The target was a bacterial DUF5659 domain-containing protein.

Target sequence: MGSSNAPPSCDGNYRTSDIYFAAFLKTAGVTFIGTEVDEEDQRRTVFLFENTETMRDLRNKYFNRTAKVAALSYADEVKALKSMTFGGGRRQGGG

Starting binder sequence: SAAEDANGVTWELFAVLPPAEGAEEGEEGTKIIITIQRIKRRDGRIEVDDKVAPNVDALRALAAEAPGISDRTVDAVAELLQ

Structure prediction before any mutation:
Amino acid sequence: MGSSNAPPSCDGNYRTSDIYFAAFLKTAGVTFIGTEVDEEDQRRTVFLFENTETMRDLRNKYFNRTAKVAALSYADEVKALKSMTFGGGRRQGGG
Amino acid sequence: SAAEDANGVTWELFAVLPPAEGAEEGEEGTKIIITIQRIKRRDGRIEVDDKVAPNVDALRALAAEAPGISDRTVDAVAELLQ
Repeated sequence: MGSSNAPPSCDGNYRTSDIYFAAFLKTAGVTFIGTEVDEEDQRRTVFLFENTETMRDLRNKYFNRTAKVAALSYADEVKALKSMTFGGGRRQGGG
Repeated sequence: SAAEDANGVTWELFAVLPPAEGAEEGEEGTKIIITIQRIKRRDGRIEVDDKVAPNVDALRALAAEAPGISDRTVDAVAELLQ
């Protein structure tokens, strides 16, 4: 299991553009700080969370495929995060 | 969102994460597995019946047997499968 080097920011904020992982963190109660637009790809939203040991433990559970969450809460958080991107989601809207 | 039906059965929907095994490098085909658990507590026994809903049609079919799960819940969870 080799994950890429993705060190946290030095001011204690954890950054991720993975909306499904971000929704998991929100569902699990990790403090959500806000969003940024990626300078290299303006269509990409970066979600910011507090970078705590609890968040890192949850990250490990998620990527080891041992995370299981209440589906309604998770669906709500996915929808909320998608609404924070440009255009209400990165989907192009074409069927 | 657990809800108890008239028979004392609790129904819960879970998302199994991360999405889609083996697709972590690809963005397309993000697939979230939904399970529905029927939890029956009777005479000190706990029976859990795990069923998997791989698509919206399966989710709605399973939810039709679960009167304690609201239409709002089913609709919200169905969006994860699309």

Every structure and effect on binding described here was a computational prediction, and none was measured.

## Mutant 1: F14N

F14, in the binder's first strand, packed against K68 and V69 of the target. With F14N applied, predicted binding was enhanced, and this mutant became the parent sequence. N14 kept only the contact with K68. A small polar side chain may have suited that charged neighbor better than a phenyl ring did, although the contacts alone did not explain the gain.

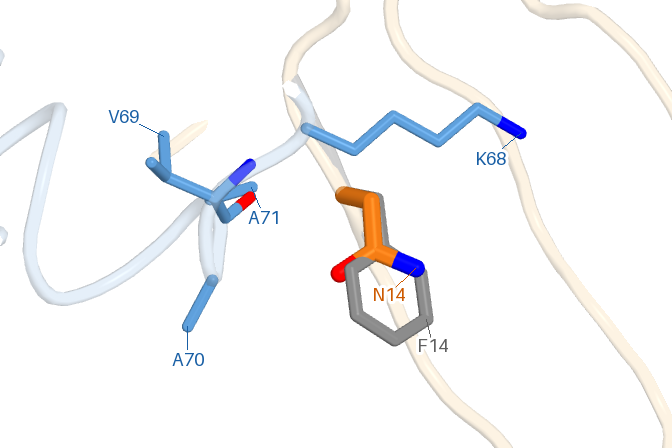
F14N beside target residues K68, V69, A70 and A71, with the old side chain in gray, the new one in orange and the target's residues in blue. Dashes in these pictures mark polar contacts in a single prediction; some don't hold up in repeat predictions, and the text doesn't count them.

## Mutant 2: P18F

Farther along that strand, P18 rested against the target's Y62 and R65. Compared with the parent sequence, P18F was predicted to make a far better binder, and it was carried forward. F18 lay against R65, while the binder's P19 moved from the target's Y20 to Y62 and F63. Proline restricts the backbone, so its removal may have let this segment settle, perhaps mattering more than the added ring.

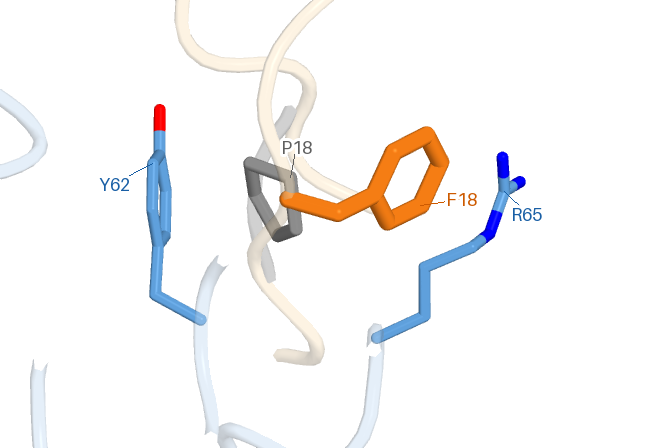
P18F with target residues Y62 and R65.

## Mutant 3: L17N

The binder's L17 sat against the target's aromatic F24, Y62 and Y74 and made a backbone hydrogen bond with A67. Predicted affinity fell with L17N, so the parent sequence stayed. N17 merely grazed the target's R65, the binder shifted, and its E25 lost polar contacts with the target's Y14 and R59. A polar amide was probably a poor substitute for hydrocarbon among these rings.

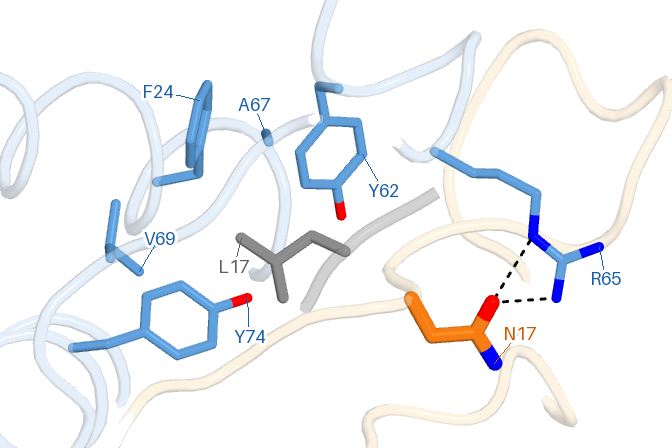
L17N with target residues F24, Y62, R65, A67, V69 and Y74.

## Mutant 4: I32L+I34W

In the binder's second strand, I32 packed against the target's Y20 and Y74, while I34 only brushed A71. The I32L+I34W mutant appeared in the model to bind less strongly than the parent sequence and was dropped. L32 kept both tyrosines and W34 leaned on A71, but the binder's A15 and T73 lost contact with the target's A71 and L72, respectively. The bulky tryptophan may have crowded the site, though neither mutation was tested alone.

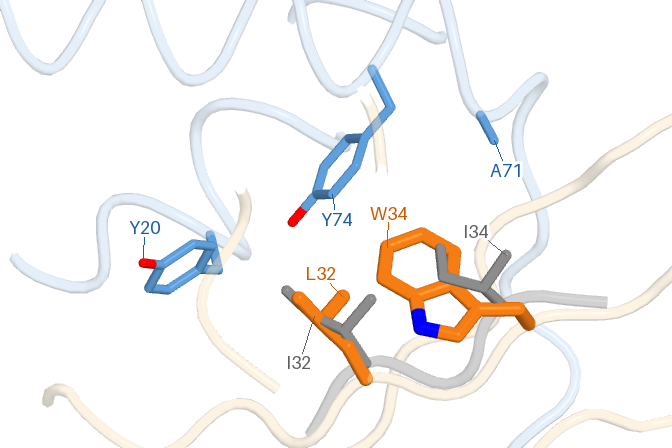
I32L+I34W with target residues Y20, A71 and Y74.

## Mutant 5: A15V

The binder's A15 formed a backbone hydrogen bond with the target's V69 and packed against A71 and Y74. With A15V in place, computed binding was maintained, and the parent sequence was retained. V15 kept all these contacts, although the binder's L17 lost touch with Y74. There seemed to be room for a slightly larger side chain, but no net reward for it.

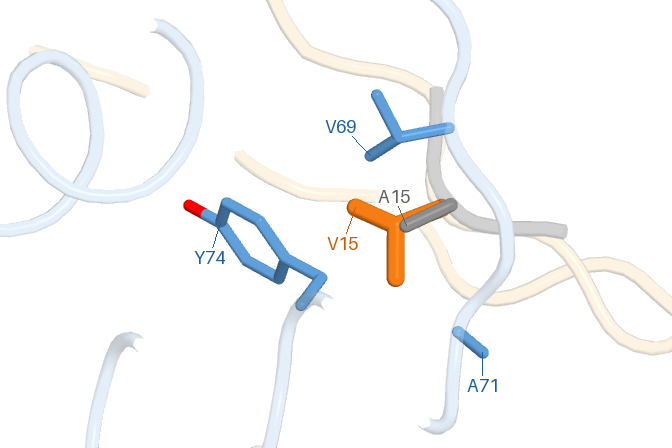
A15V with target residues V69, A71 and Y74.

## Mutant 6: L17V

L17V shortened the binder side chain lying against the target's F24, Y62 and Y74. It was predicted to leave binding essentially unchanged and was not adopted. V17 reached all three rings and preserved the backbone hydrogen bond with the target's A67. Set beside L17N, this suggested that hydrophobic character mattered more here than length.

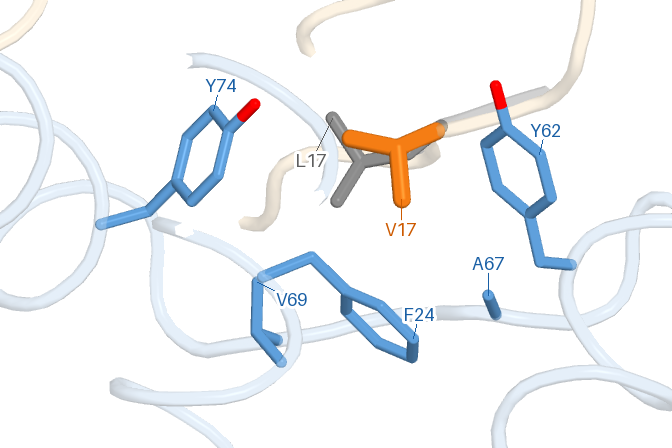
L17V with target residues F24, Y62, A67, V69 and Y74.

## Mutant 7: V16A

The binder's V16 made only glancing contact with the target's R65, A67 and K68. Predicted affinity held level with V16A, and the parent sequence stood. A16 still skimmed A67 and K68. Neighboring side chains in a strand point in opposite directions, which probably left position 16 with little to do while 15 and 17 engaged the target.

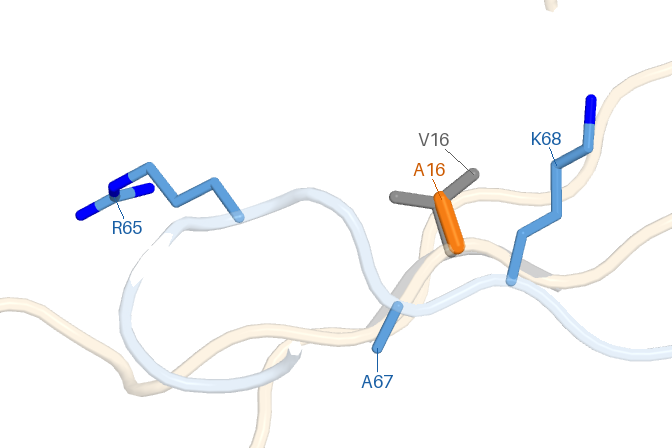
V16A with target residues R65, A67 and K68.

## Mutant 8: G26L

G26, in the loop between the binder's first two strands, hydrogen-bonded through its backbone to the target's S17. The G26L mutant was expected to bind far less strongly than the parent sequence and was discarded. L26 lost those bonds and hardly reached the target's D18, and the binder's A15 came away from Y74. Glycine allows close approaches and backbone angles that other residues disfavor, and the loop probably depended on this.

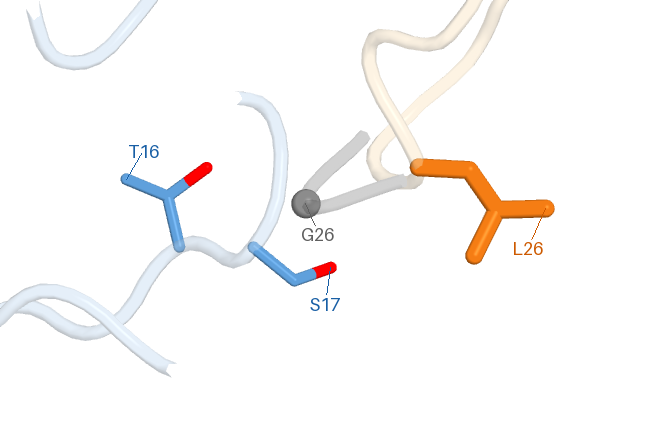
G26L with target residues T16 and S17.

## Mutant 9: E28D

In the same binder loop, E28 lightly touched the target's S17 and D18. After E28D, modelled binding remained about the same, so the parent sequence was kept. D28 placed its negative charge near the target's D18. Any repulsion was apparently mild, perhaps because water could screen both groups.

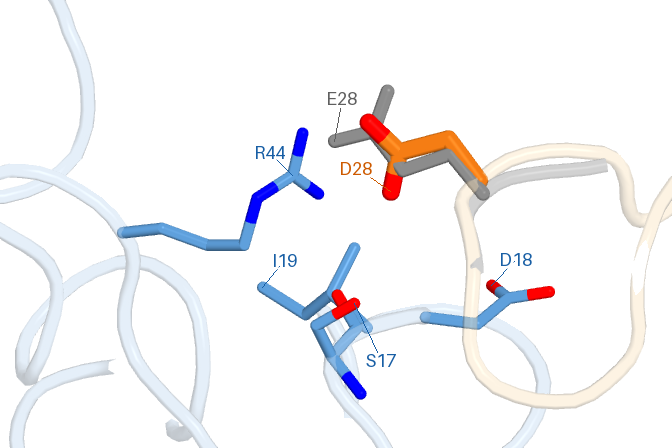
E28D with target residues S17, D18, I19 and R44.

## Mutant 10: I34T

I34T put a smaller, polar residue where the binder's isoleucine had just reached the target's A71. The prediction was for a binder comparable to the parent sequence, which remained in place. T34 had no consistent contact with the target, suggesting that the isoleucine had contributed little to the interface.

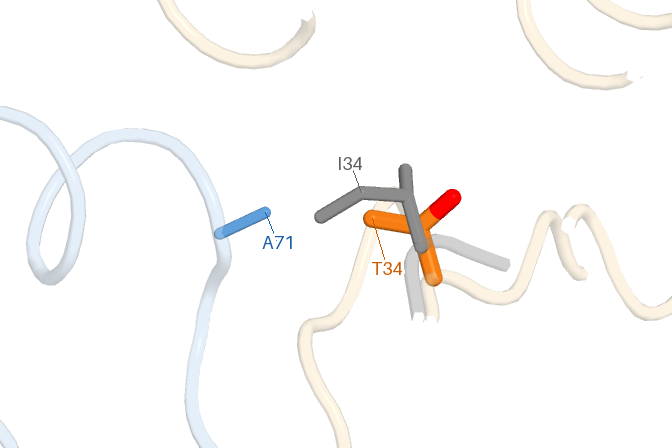
I34T with target residue A71.

## Mutant 11: E28P+G68S

The binder's E28 lay at the fringe of the target's S17 and D18, while G68, in another binder loop, had no lasting target contact. Predicted affinity rose with E28P+G68S, and this mutant became the parent sequence. P28 packed against S17, and S68 stayed clear of the target. Proline may have stiffened the loop while removing a negative charge near D18, but an indirect contribution from S68 could not be excluded.

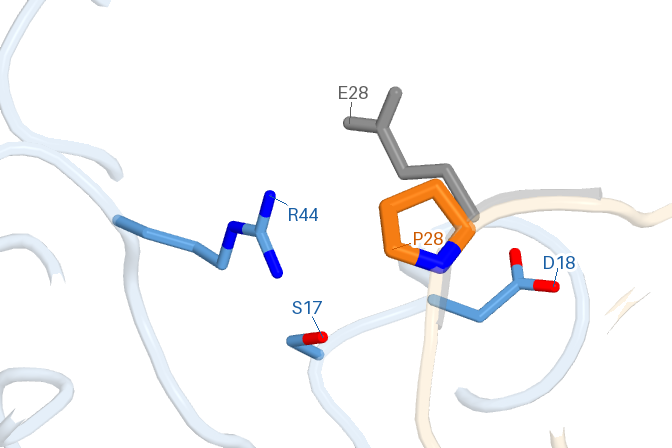
E28P with target residues S17, D18 and R44.

## Mutant 12: E25N+I32E

The binder's E25 hydrogen-bonded to the target's Y14, formed a salt bridge with R59 and packed against R59 and F63. Binder residue I32 lay against the target's Y20 and Y74. In the model, E25N+I32E bound far less strongly than the parent sequence, and it was set aside.

Neither new residue held a contact, the binder moved, and its L17 left the target's F24 and Y62. Losing a charge pair and placing a carboxylate at a hydrophobic patch were both plausible causes, and their effects could not be separated.

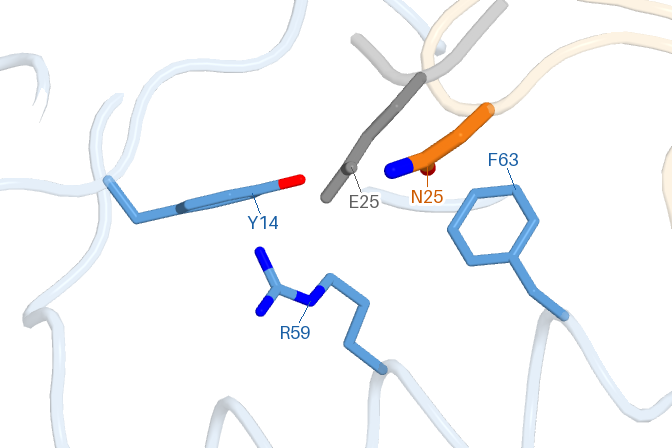
E25N with target residues Y14, R59 and F63.

## Mutant 13: A15P

A15P replaced the binder alanine that paired with the backbone of the target's V69 and touched A71 and Y74. Predicted binding was reduced, and the parent sequence was unchanged. P15 kept those contacts and also packed against V69, but the binder's L13 lost its backbone hydrogen bond with A71. Since valine had been tolerated, the likely problem was that proline, with its constrained ring and missing amide hydrogen, disturbed the strand pairing.

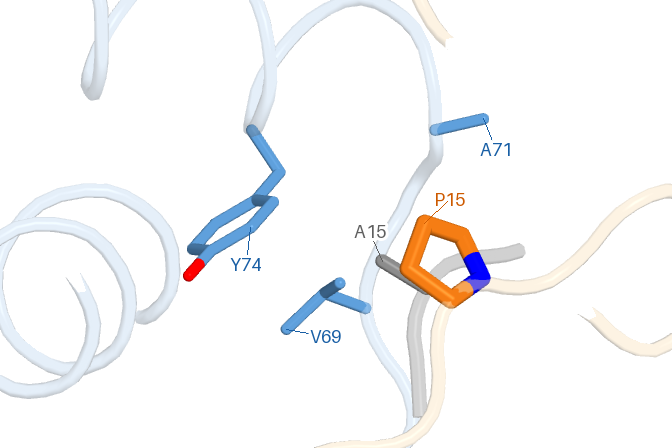
A15P with target residues V69, A71 and Y74.

## Mutant 14: G26E+L80F

The binder's G26 hydrogen-bonded to the target's S17, and L80, in the binder's second helix, packed against the target's Y74, A75 and V78. G26E+L80F was predicted to make a poorer binder than the parent sequence and was not kept.

F80 retained all three partners. E26 lost the bonds to S17 and only grazed the target's R44, while the binder's E25 let go of Y14, R59 and F63. The resemblance to G26L pointed to the loss of glycine, although the effect of L80F alone remained unknown.

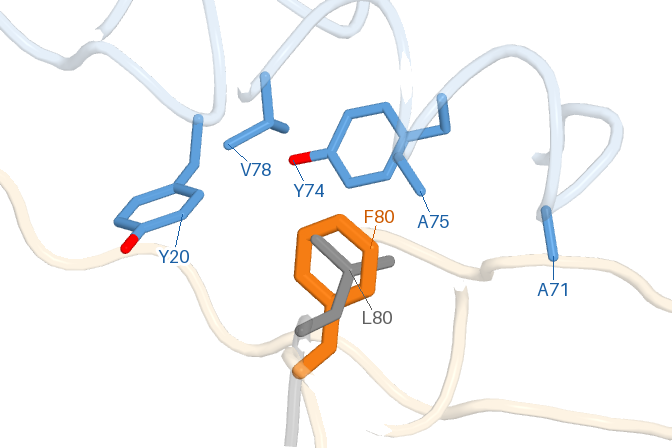
L80F with target residues Y20, A71, Y74, A75 and V78.

## Mutant 15: F18Y

The binder's F18 rested on the target's R65. Computed affinity stayed flat with F18Y, and the parent sequence was retained. Y18 packed against R65 just as phenylalanine had, and its added hydroxyl apparently found no useful partner.

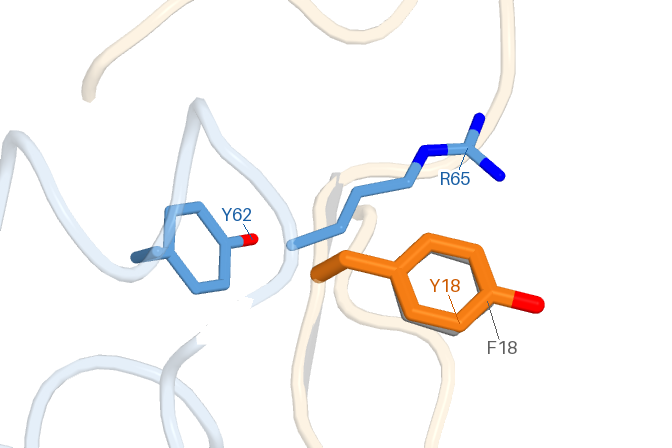
F18Y with target residues Y62 and R65.

## Mutant 16: L17I+F18V

The binder's L17 contacted the target's F24, Y62, Y74 and A67, and its neighbor F18 contacted R65. The L17I+F18V mutant was expected to bind about as strongly as the parent sequence and did not replace it. Both new residues kept their partners, and the binder's P19 gained a hydrogen bond from its backbone to R65. A ring thus seemed unnecessary at position 18, supporting the idea that P18F had helped mainly by removing proline.

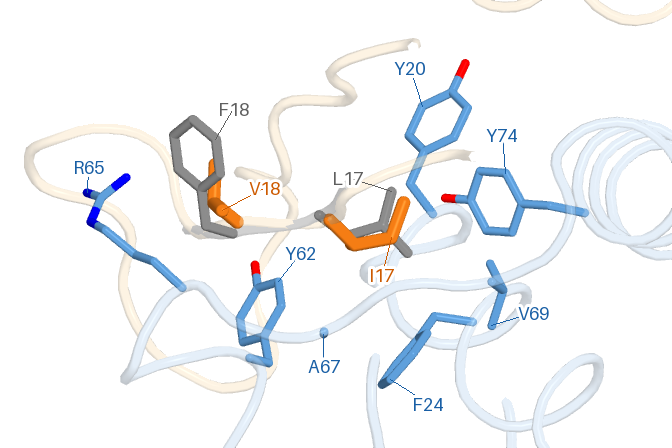
L17I+F18V with target residues Y20, F24, Y62, R65, A67, V69 and Y74.

## What the predictions favored

The best design carried F14N+P18F+E28P+G68S. It was predicted to bind far better than the starting binder, with a confidently modelled interface.

Final binder sequence: SAAEDANGVTWELNAVLFPAEGAEEGEPGTKIIITIQRIKRRDGRIEVDDKVAPNVDALRALAAEAPSISDRTVDAVAELLQ

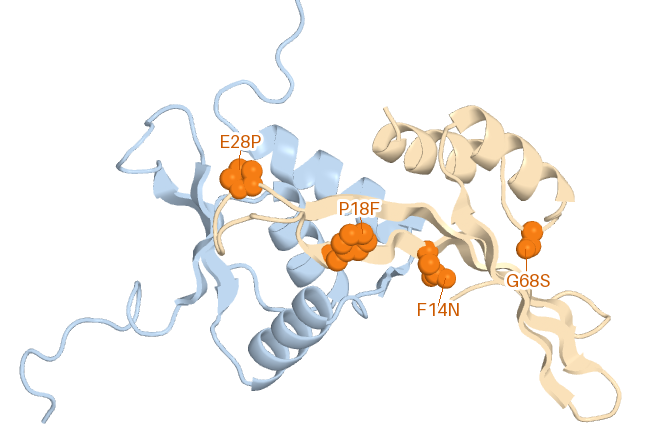
The whole final complex, with the target in pale blue, the binder in pale orange and the side chains that differ from the start as orange spheres.

The predictions favored a binder strand whose positions 13, 15 and 17 paired with the backbone of the target's A71, V69 and A67. Binder position 14 preferred asparagine to phenylalanine, 15 took alanine or valine, and 17 needed a hydrophobic side chain against the target's F24, Y62 and Y74. Phenylalanine, tyrosine and valine all served at binder position 18, while 16 and 34 tolerated smaller residues.

In the binder's loop, the predictions favored glycine at 26 against the target's S17 and, less certainly, glutamate at 25 facing R59 and proline at 28. The best design also kept the binder's hydrophobic I32 and L80 against the target's Y20, Y74, A75 and V78. Its T30 and E27 made polar contacts with the target's D18 and R44, respectively, and its E79 with K79, though these three went untested.

The choices to avoid, as modelled, were proline at binder positions 15 or 18, a polar residue at 17 and a side chain at 26. Charge at 32 and extra bulk at 34 were also suspect, but each was seen only alongside another mutation.